The target is enoyl-CoA hydratase from Actinomycetota.

Target sequence: MADTSQSLVNLERRDDGVAVLTLENPKVNALSSAVLRQLQAAAESLIETPPGAVVITGGERVFAAGADITEFAGPDEARVIGRLFHDALNAVAAIPRATIAAVAGFALGGGCELALACDFRMATPKTRFGQPEILLGIIPGGGGTQRLARLVGPARAKDMIFTGRQVRADEALAMGLADRVVEAEELHAEALAWAAALASGAVSAQGSAKAAIDQGLDGSLATGLELEQGRFVEVFATDDARIGVAAFLEHGPGHADFTGR

Starting nanobody, numbered sequentially along the chain: QVQLQESGGGLVQAGGSLRLSCKASGIIFSLTEMTWYRQAPGKERELVALITGNGVTRTVDSVKGRFTISRDNVQNTVYLEMNNLKPEDTAVYYCNANSVAEAEEYWGQGTQVTVSS

A model of the two together, with the target as the first chain:
């Protein structure tokens, strides 16, 4: 097919080691099939060539609001879009670096699911999280039934999903759905500063810890401890482990100049 | 374009009742969470009650049992039934809409409720 695709997902790699992934699908950054495919491609690029840390944003007004429901025609079409959601958001979750969702305004439906696929969510007093799919007689199809419940507990997740209600930043912070709340004017700068601080650290070790945590939680404690042990041993072969131990022995804590290798 | 128009405010004696209305246009009303806020003189605006598109309600403790929020999705109107009014309920009452479809928050101009002792 003739592909004159508009860029709907912009990836910027900054000098400070932060990659910024920006949704650009006016007016609400709906997670259409095209957006999901570009999001997956961007996430896979970040997996193949990892930055120091990642910020995911929808700009200053809105993060993302749902899927493009005008394309739904029934179960067969839902299977296709559901697979696209899972593939894209699993790729985001698998990025081997810290990921921060900078959530301006609304993160609803698929947008909330994208925010949940990130490691952290930074919000503002104007931010609203929600899974409103029930208002259409359907359920979250992009991991919301799973990631939300694991993050805030099943009772809070059921309340949000069954009611379709919007959760404000103060409640989101209290339940662990949001990790930091900053003023809307400061969101972009604060997300970048947070990501830059993480990017200046031992990012290979951060990625190993992330994998151990995330994969370990998929099974029993015993299996998780085995996964942790493997990652722990592997990290001692990195340059950063050598650099960190040497710097500590010479200067004490906080003096390592990590390479991310 | 989105418009929210409140009505039904006024002066009432303590113990009395009022019914506020907010008619909405320019939004997909059945997919919009509607909220009533109020702002007393010298105080910050505070949430009073909300109702989801499918009719689930929440009401703050200070007005629970006295205020009831409801909606009419045919008339695109949200209501606040206020019973057993107290002087402390004196405020400008604002209608608020959080539209899923637009990913925007909208405010009405407000309606004054004054409760005399």
């Amino acid at each position: 097919m003739a592909d004159t695709s508009q860029s709907l997902v912009n990836l910027e790699r900054r000098d400070d080691g932060v990659a910024v992934l920006t949704l650009e699908n006016p007016k609400v950054n709906a997670l259409s099939s095209a957006v999901l495919r570009q999001l997956q491609a961007a996430a896979e690029s970040l997996i193949e060539t990892p930055p120091g840390a990642v910020v995911i944003t929808g700009g200053e007004r809105v993060f993302a609001a749902g899927a493009d429901i005008t394309e739904f025609a029934g179960p067969d079409e839902a299977r296709v879009i559901g697979r696209l959601f899972h593939d894209a958001l699993n790729a985001v979750a698998a990025i081997p670096r810290a990921t921060i969702a900078a959530v301006a305004g609304f993160a609803l439906g698929g947008g909330c699911e994208l925010a949940l696929a990130c490691d952290f969510r930074m919000a503002t007093p104007k931010t609203r999280f929600g899974q409103p799919e029930i208002l259409l007689g359907i359920i979250p199809g992009g991991g919301g039934t799973q990631r939300l419940a694991r993050l805030v507990g099943p009772a809070r997740a059921k309340d949000m999903i069954f009611t379709g209600r919007q959760v404000r930043a103060d409640e989101a912070l209290a339940m662990g759905l949001a990790d930091r709340v900053v003023e809307a004017e400061e969101l972009h700068a604060e997300a970048l500063a947070w990501a830059a601080a993480l990017a200046s650290g031992a990012v290979s070790a951060q990625g190993s810890a992330k994998a151990a945590i995330d994969q370990g939680l998929d099974g029993s404690l015993a299996t998780g401890l085995e996964l942790e042990q493997g990652r722990f041993v592997e990290v001692f072969a990195t340059d950063d482990a050598r650099i960190g131990v040497a710097a500590f022995l010479e200067h004490g804590p906080g003096h390592a100049d990590f390479t991310g290798r | 374009q989105v418009q929210l128009q409140e009505s039904g405010g006024g002066l009432v004696q303590a113990g009395g009742s009022l019914r506020l209305s907010c008619k909405a246009s320019g939004i997909i009303f059945s997919l919009t969470e509607m909220t009533w806020y109020r702002q007393a003189p010298g105080k910050e605006r505070e949430l009073v009650a909300l109702i989801t598109g499918n009719g689930v309600t929440r009401t703050v403790d200070s007005v629970k049992g006295r205020f009831t929020i409801s909606r009419d999705n045919v008339q695109n109107t949200v209501y606040l039934e206020m019973n057993n009014l107290k002087p402390e309920d004196t405020a400008v009452y604002y209608c608020n809409a959080n539209s899923v479809a637009e990913a925007e928050e909208y405010w009405g101009q407000g309606t004054q409720v004054t409760v005399s002792s």

All structures and binding outcomes described here are computed predictions, not measurements.

Round 1 pairs G53L in the binder's CDR2 with A103I in CDR3. Gly53 just grazes target Leu135, while Ala103 rests against target Val28 and Phe106 and hydrogen-bonds through its backbone to target Arg61. After both mutations, the binder is predicted to hold the target far more loosely than the starting design, which remains the baseline. No reliable pose emerges. Added bulk may crowd either site, but the two effects cannot be separated.

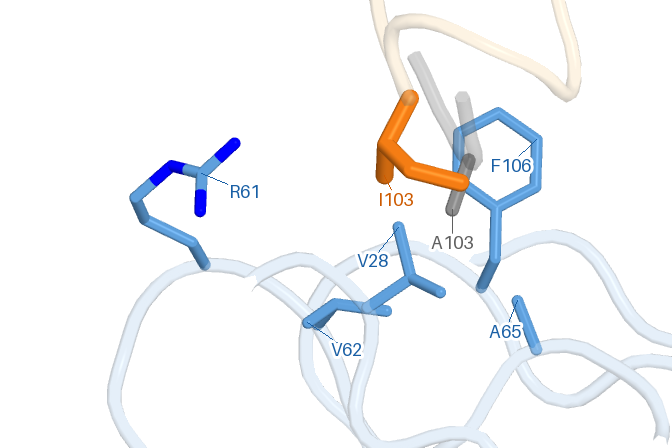
A103I beside target Val28, Arg61 and Phe106, with the old side chain in gray, the new one in orange and target residues in blue. In every panel, a dashed line is a polar contact in that particular model; only those that persist from model to model count as bonds in the text.

Round 2 makes T52S in CDR2, where the threonine lies against target Arg165. Owing to this mutation, the modelled complex weakens sharply, and the baseline stands. The variant cannot be placed with confidence. Serine keeps the hydroxyl, so threonine's methyl group probably matters, either for packing or for steadying the loop.

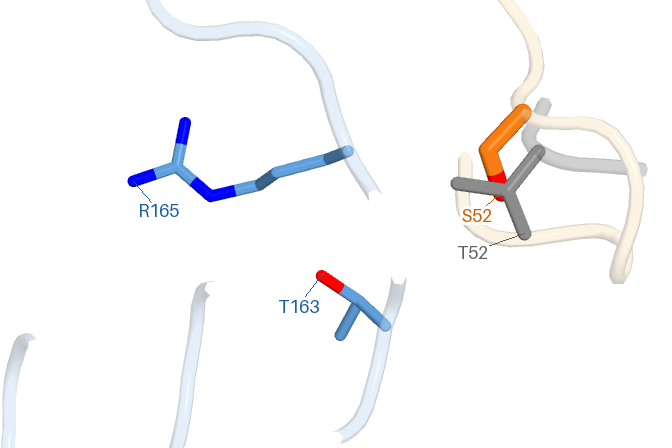
T52S with target Thr163 and Arg165.

Round 3 tries A103P, replacing the alanine that contacts target Val28, Phe106 and Arg61. According to the prediction, it makes the binder worse at holding the target, so alanine stays. There is no trustworthy pose to inspect, but proline restricts the backbone and may distort this stretch of CDR3.

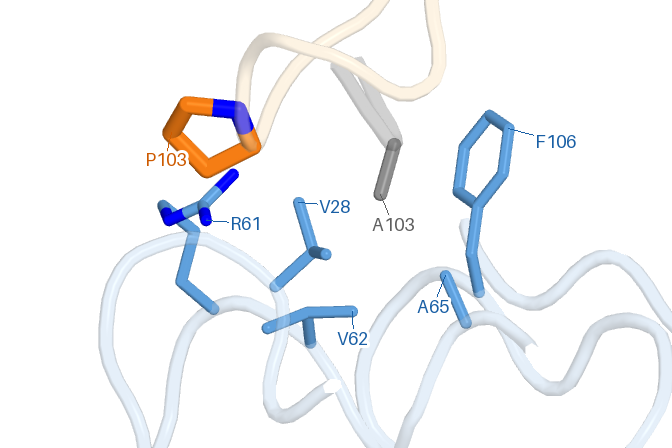
A103P, laid onto the earlier design's pose, near target Val28, Arg61 and Phe106.

Round 4 introduces E33Q in CDR1, where the glutamate hydrogen-bonds to the backbone of target Gln166. The binder with E33Q is a stronger predicted hit and becomes the baseline. Gln33 still bonds to that backbone and now also packs against Gln166. A neutral amide is probably cheaper to bury than a carboxylate, and it can both donate and accept hydrogen bonds.

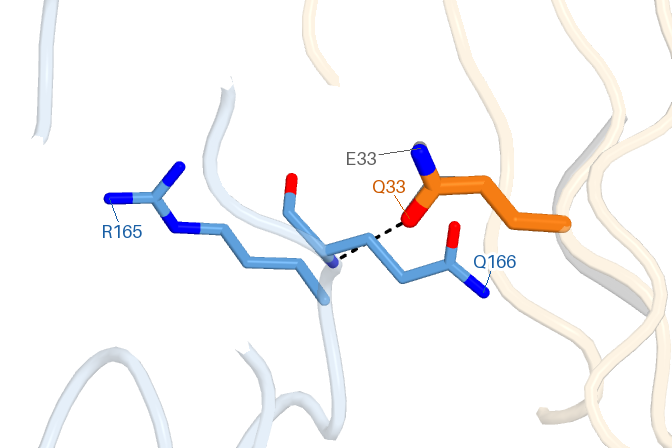
E33Q next to target Arg165 and Gln166.

Round 5 uses E104D to shorten a CDR3 glutamate that forms a salt bridge with target Arg61. It would seem that this leaves predicted affinity about where it was, and the baseline keeps Glu104. Aspartate makes the same bridge, suggesting that either acid can reach.

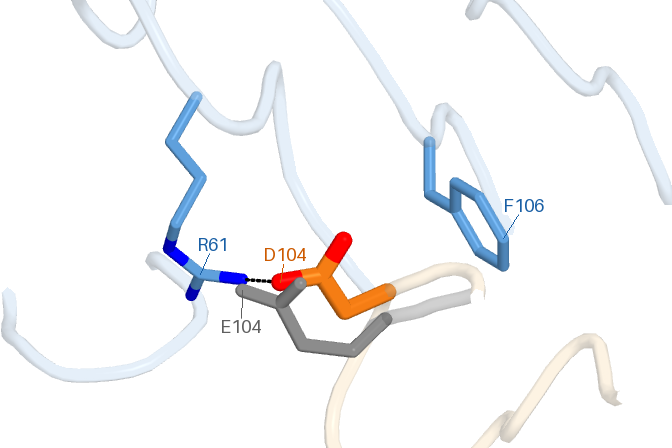
E104D with target Arg61 and Phe106.

Round 6 combines V56N in CDR2 with A101E in CDR3. Val56 sits against target Thr163, and Ala101 only brushes target Val28. After these mutations, the binder is expected to grip more tightly than the baseline, and both are carried forward. Each new residue keeps its predecessor's contact, while binder Asn98 gains a hydrogen bond to target Gln166. That bond may help, but the local contacts do not reveal which mutation is responsible.

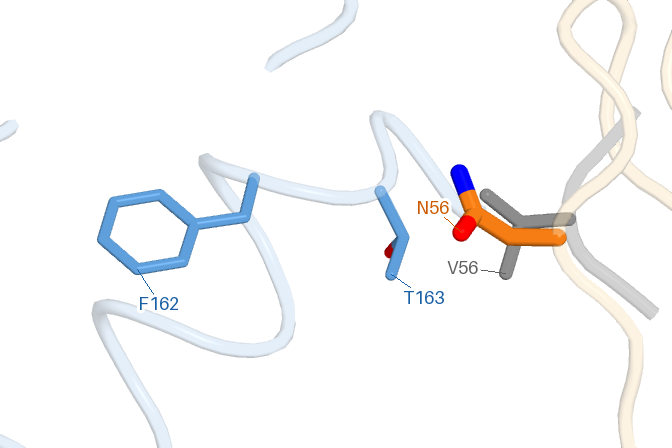
V56N beside target Phe162 and Thr163.

Round 7 brings G53S and E101W, at binder positions that lightly touch target Leu135 and Val28, respectively. With this pair, the computed complex weakens greatly, and neither is kept. No dependable pose results. Both substitutions of Gly53 so far accompany large losses, hinting that the loop needs glycine, but neither comes alone, and here the bulky tryptophan could equally be the cause.

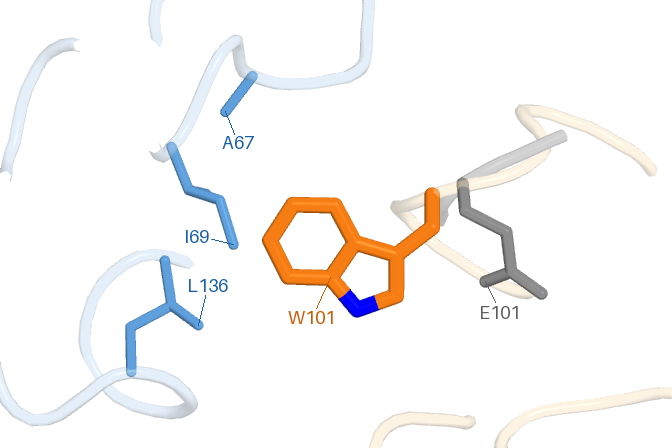
E101W with target Ala67, Ile69 and Leu136.

Round 8 makes L31V in CDR1, where the baseline's leucine skims target Leu135 and Leu136. The prediction has this binder worse at holding the target, so leucine stays. Val31 grazes only Leu135, although binder Ala103 picks up target Val62. The shorter side chain probably covers less of this hydrophobic patch.

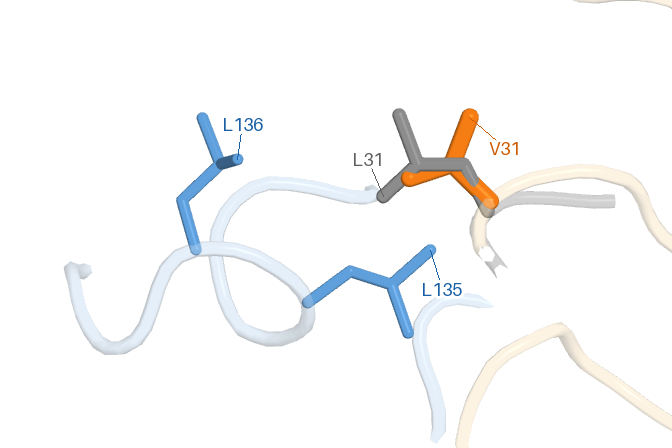
L31V near target Leu135 and Leu136.

Round 9 tests L31Q at that same light contact with target Leu135 and Leu136. The binder with L31Q is a weaker predicted hit than the baseline and is set aside. Gln31 also loses Leu136, and new packing of binder Tyr37 on target Arg168 and binder Ala103 on target Val62 does not compensate. Taken with valine, this suggests the position needs both reach and hydrophobicity.

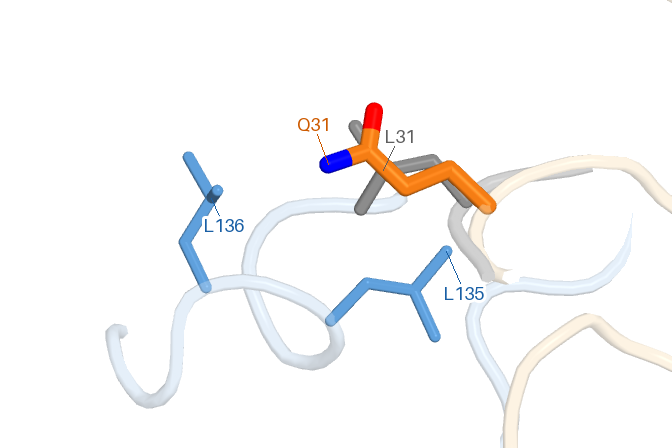
L31Q near target Leu135 and Leu136.

Round 10 changes CDR2 with N54S and R58Y. Asn54 leans on target Leu135. Arg58 forms a salt bridge with target Asp159 and lies against target Arg165 despite their like charges. The pair appears to leave predicted affinity far lower, and the baseline is unchanged. The binder's placement becomes uncertain. Tyrosine cannot form a salt bridge and serine has less reach, so either could contribute.

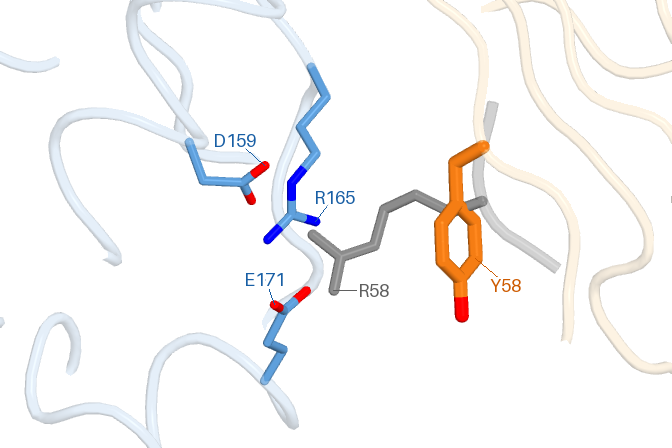
R58Y among target Asp159, Arg165 and Glu171.

Round 11 joins N56W in CDR2 with N98V in CDR3. Asn56 contacts target Thr163, while Asn98 packs against target Phe106 and Gln166, bonding to the latter through backbone and side chain. After these mutations, the modelled binder holds on more loosely than the baseline, so both asparagines stay. Trp56 reaches target Thr163 and Arg165, but binder Thr52 loses its packing on Thr163, and binder Arg58 its packing on Arg165. Val98 keeps the packing without the hydrogen bonds. Either set of losses could outweigh the contacts gained by binder Leu31 and Ala103.

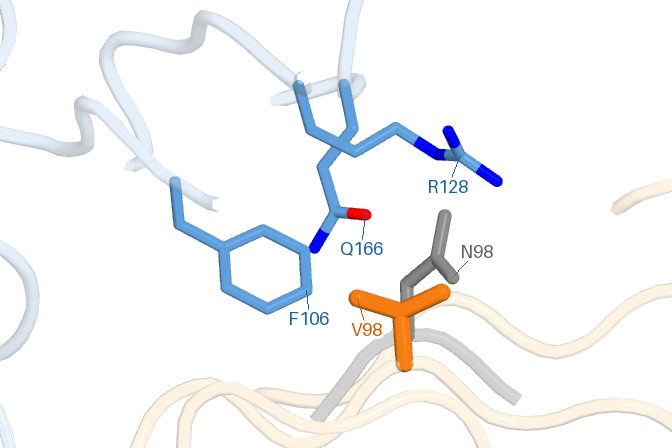
N98V with target Phe106, Arg128 and Gln166.

Round 12 takes A103I alone, enlarging the alanine that sits on target Val28 and Phe106 with its backbone bonded to target Arg61. Owing to this mutation, the predicted complex weakens severely, and alanine is retained. Ile103 contacts target Val28, Arg61 and Val62 but leaves Phe106, and its backbone bond switches to target Arg128. Binder Asn98 loses its Phe106 contact and a hydrogen bond to target Gln166, and binder Glu102 loses its backbone bond to Arg61. The extra bulk seems to displace CDR3, which could suffice to explain round 1.

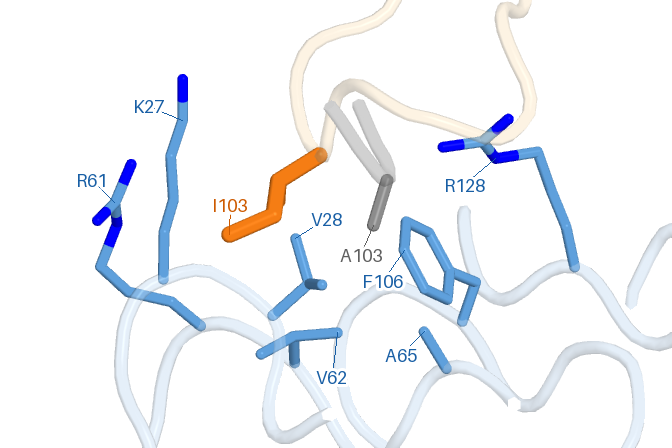
A103I amid target Val28, Arg61, Val62, Phe106 and Arg128.

Round 13 makes E104V, replacing the binder glutamate paired with target Arg61. According to the prediction, this makes the binder worse at holding the target, and it is dropped. Val104 merely brushes target Arg61 and Phe106. Both the salt bridge and binder Glu102's backbone bond to Arg61 disappear, though binder Leu31 packs more closely. A short, branched, nonpolar residue may seat the loop poorly beside the arginine.

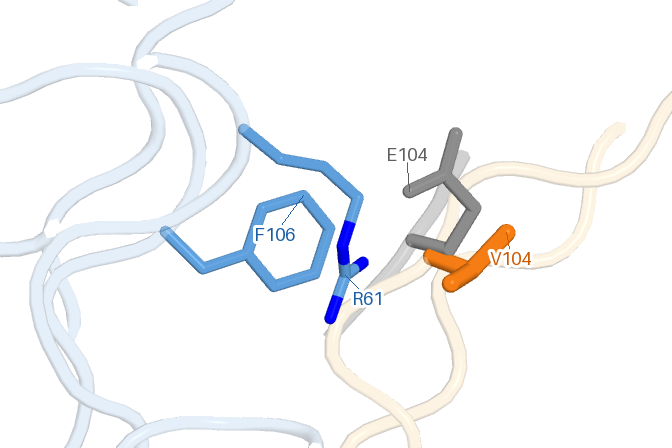
E104V beside target Arg61 and Phe106.

Round 14 applies E104R, reversing the charge of that same partner of target Arg61. The binder with E104R is a stronger predicted hit and becomes the baseline. Arg104 packs against Arg61 despite the like charge, and binder Glu102 keeps its backbone bond. Binder Arg58 loses its bridge to target Asp159 and in this model pairs with target Glu171. Arginines can stack their flat guanidinium groups, which might account for the gain, though the contacts alone do not settle it.

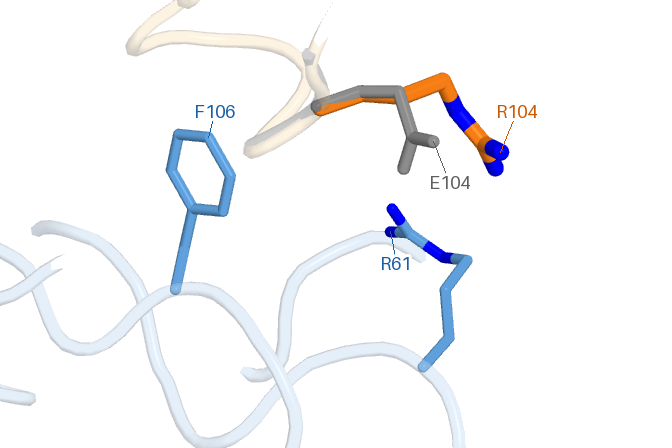
E104R beside target Arg61 and Phe106.

Round 15 makes E105Q, neutralizing the CDR3 glutamate that forms a salt bridge with target Arg128. It would seem that this leaves computed affinity far lower, so Glu105 stays. No convincing pose is found. Since glutamine is nearly the same size and shape, the missing charge is the likely cause.

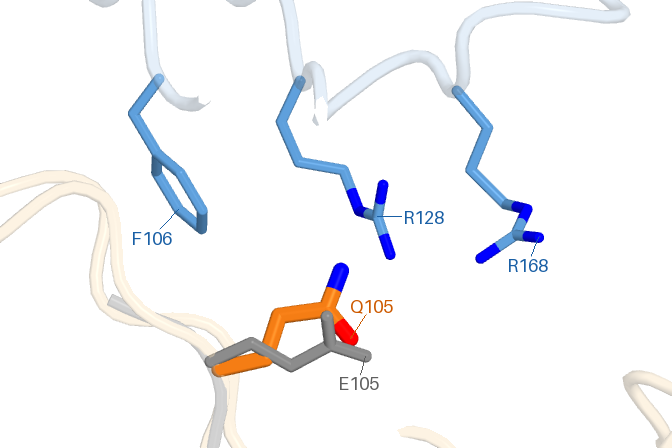
E105Q, laid onto the earlier design's pose, with target Phe106, Arg128 and Arg168.

The best design overall carries E33Q, V56N, A101E and E104R. It is predicted to bind far better than the start, with moderate confidence in the modelled interface.

Final sequence: QVQLQESGGGLVQAGGSLRLSCKASGIIFSLTQMTWYRQAPGKERELVALITGNGNTRTVDSVKGRFTISRDNVQNTVYLEMNNLKPEDTAVYYCNANSVEEAREYWGQGTQVTVSS

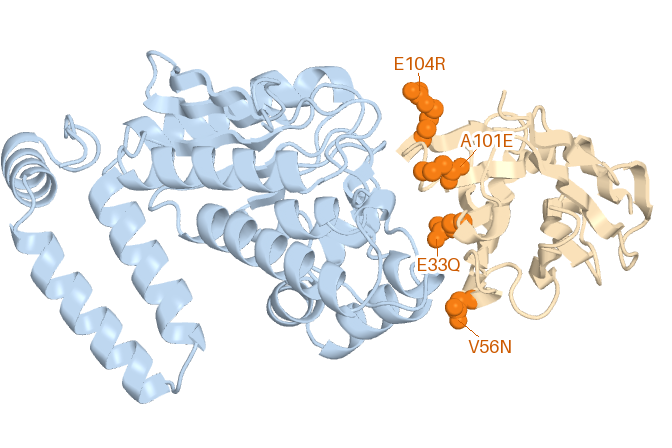
The whole final complex, with the target in pale blue, the binder in pale orange and side chains that differ from the start as orange spheres.

Against this target, the predictions favor a closely fitted CDR3, with a small Ala103 on target Val28 and Phe106 and an acidic Glu105 facing target Arg128. At binder position 104, arginine fares best beside target Arg61, followed by either acid and then valine. Target Gln166 is met by neutral amides, binder Gln33 and probably Asn98. Binder Tyr37 bonds to target Arg168, and binder Val100 rests on target Leu108 and Pro132, though neither is varied.

Elsewhere, the models prefer a long hydrophobic Leu31 near target Leu135, and Thr52 with its methyl group near target Thr163 and Arg165. The case for binder Gly53, Asn54, Asn56, Arg58 and Glu101 rests only on paired mutations. The predictions argue against bulk or proline at binder position 103, neutralizing Glu105, trimming Thr52, and making Leu31 shorter or polar.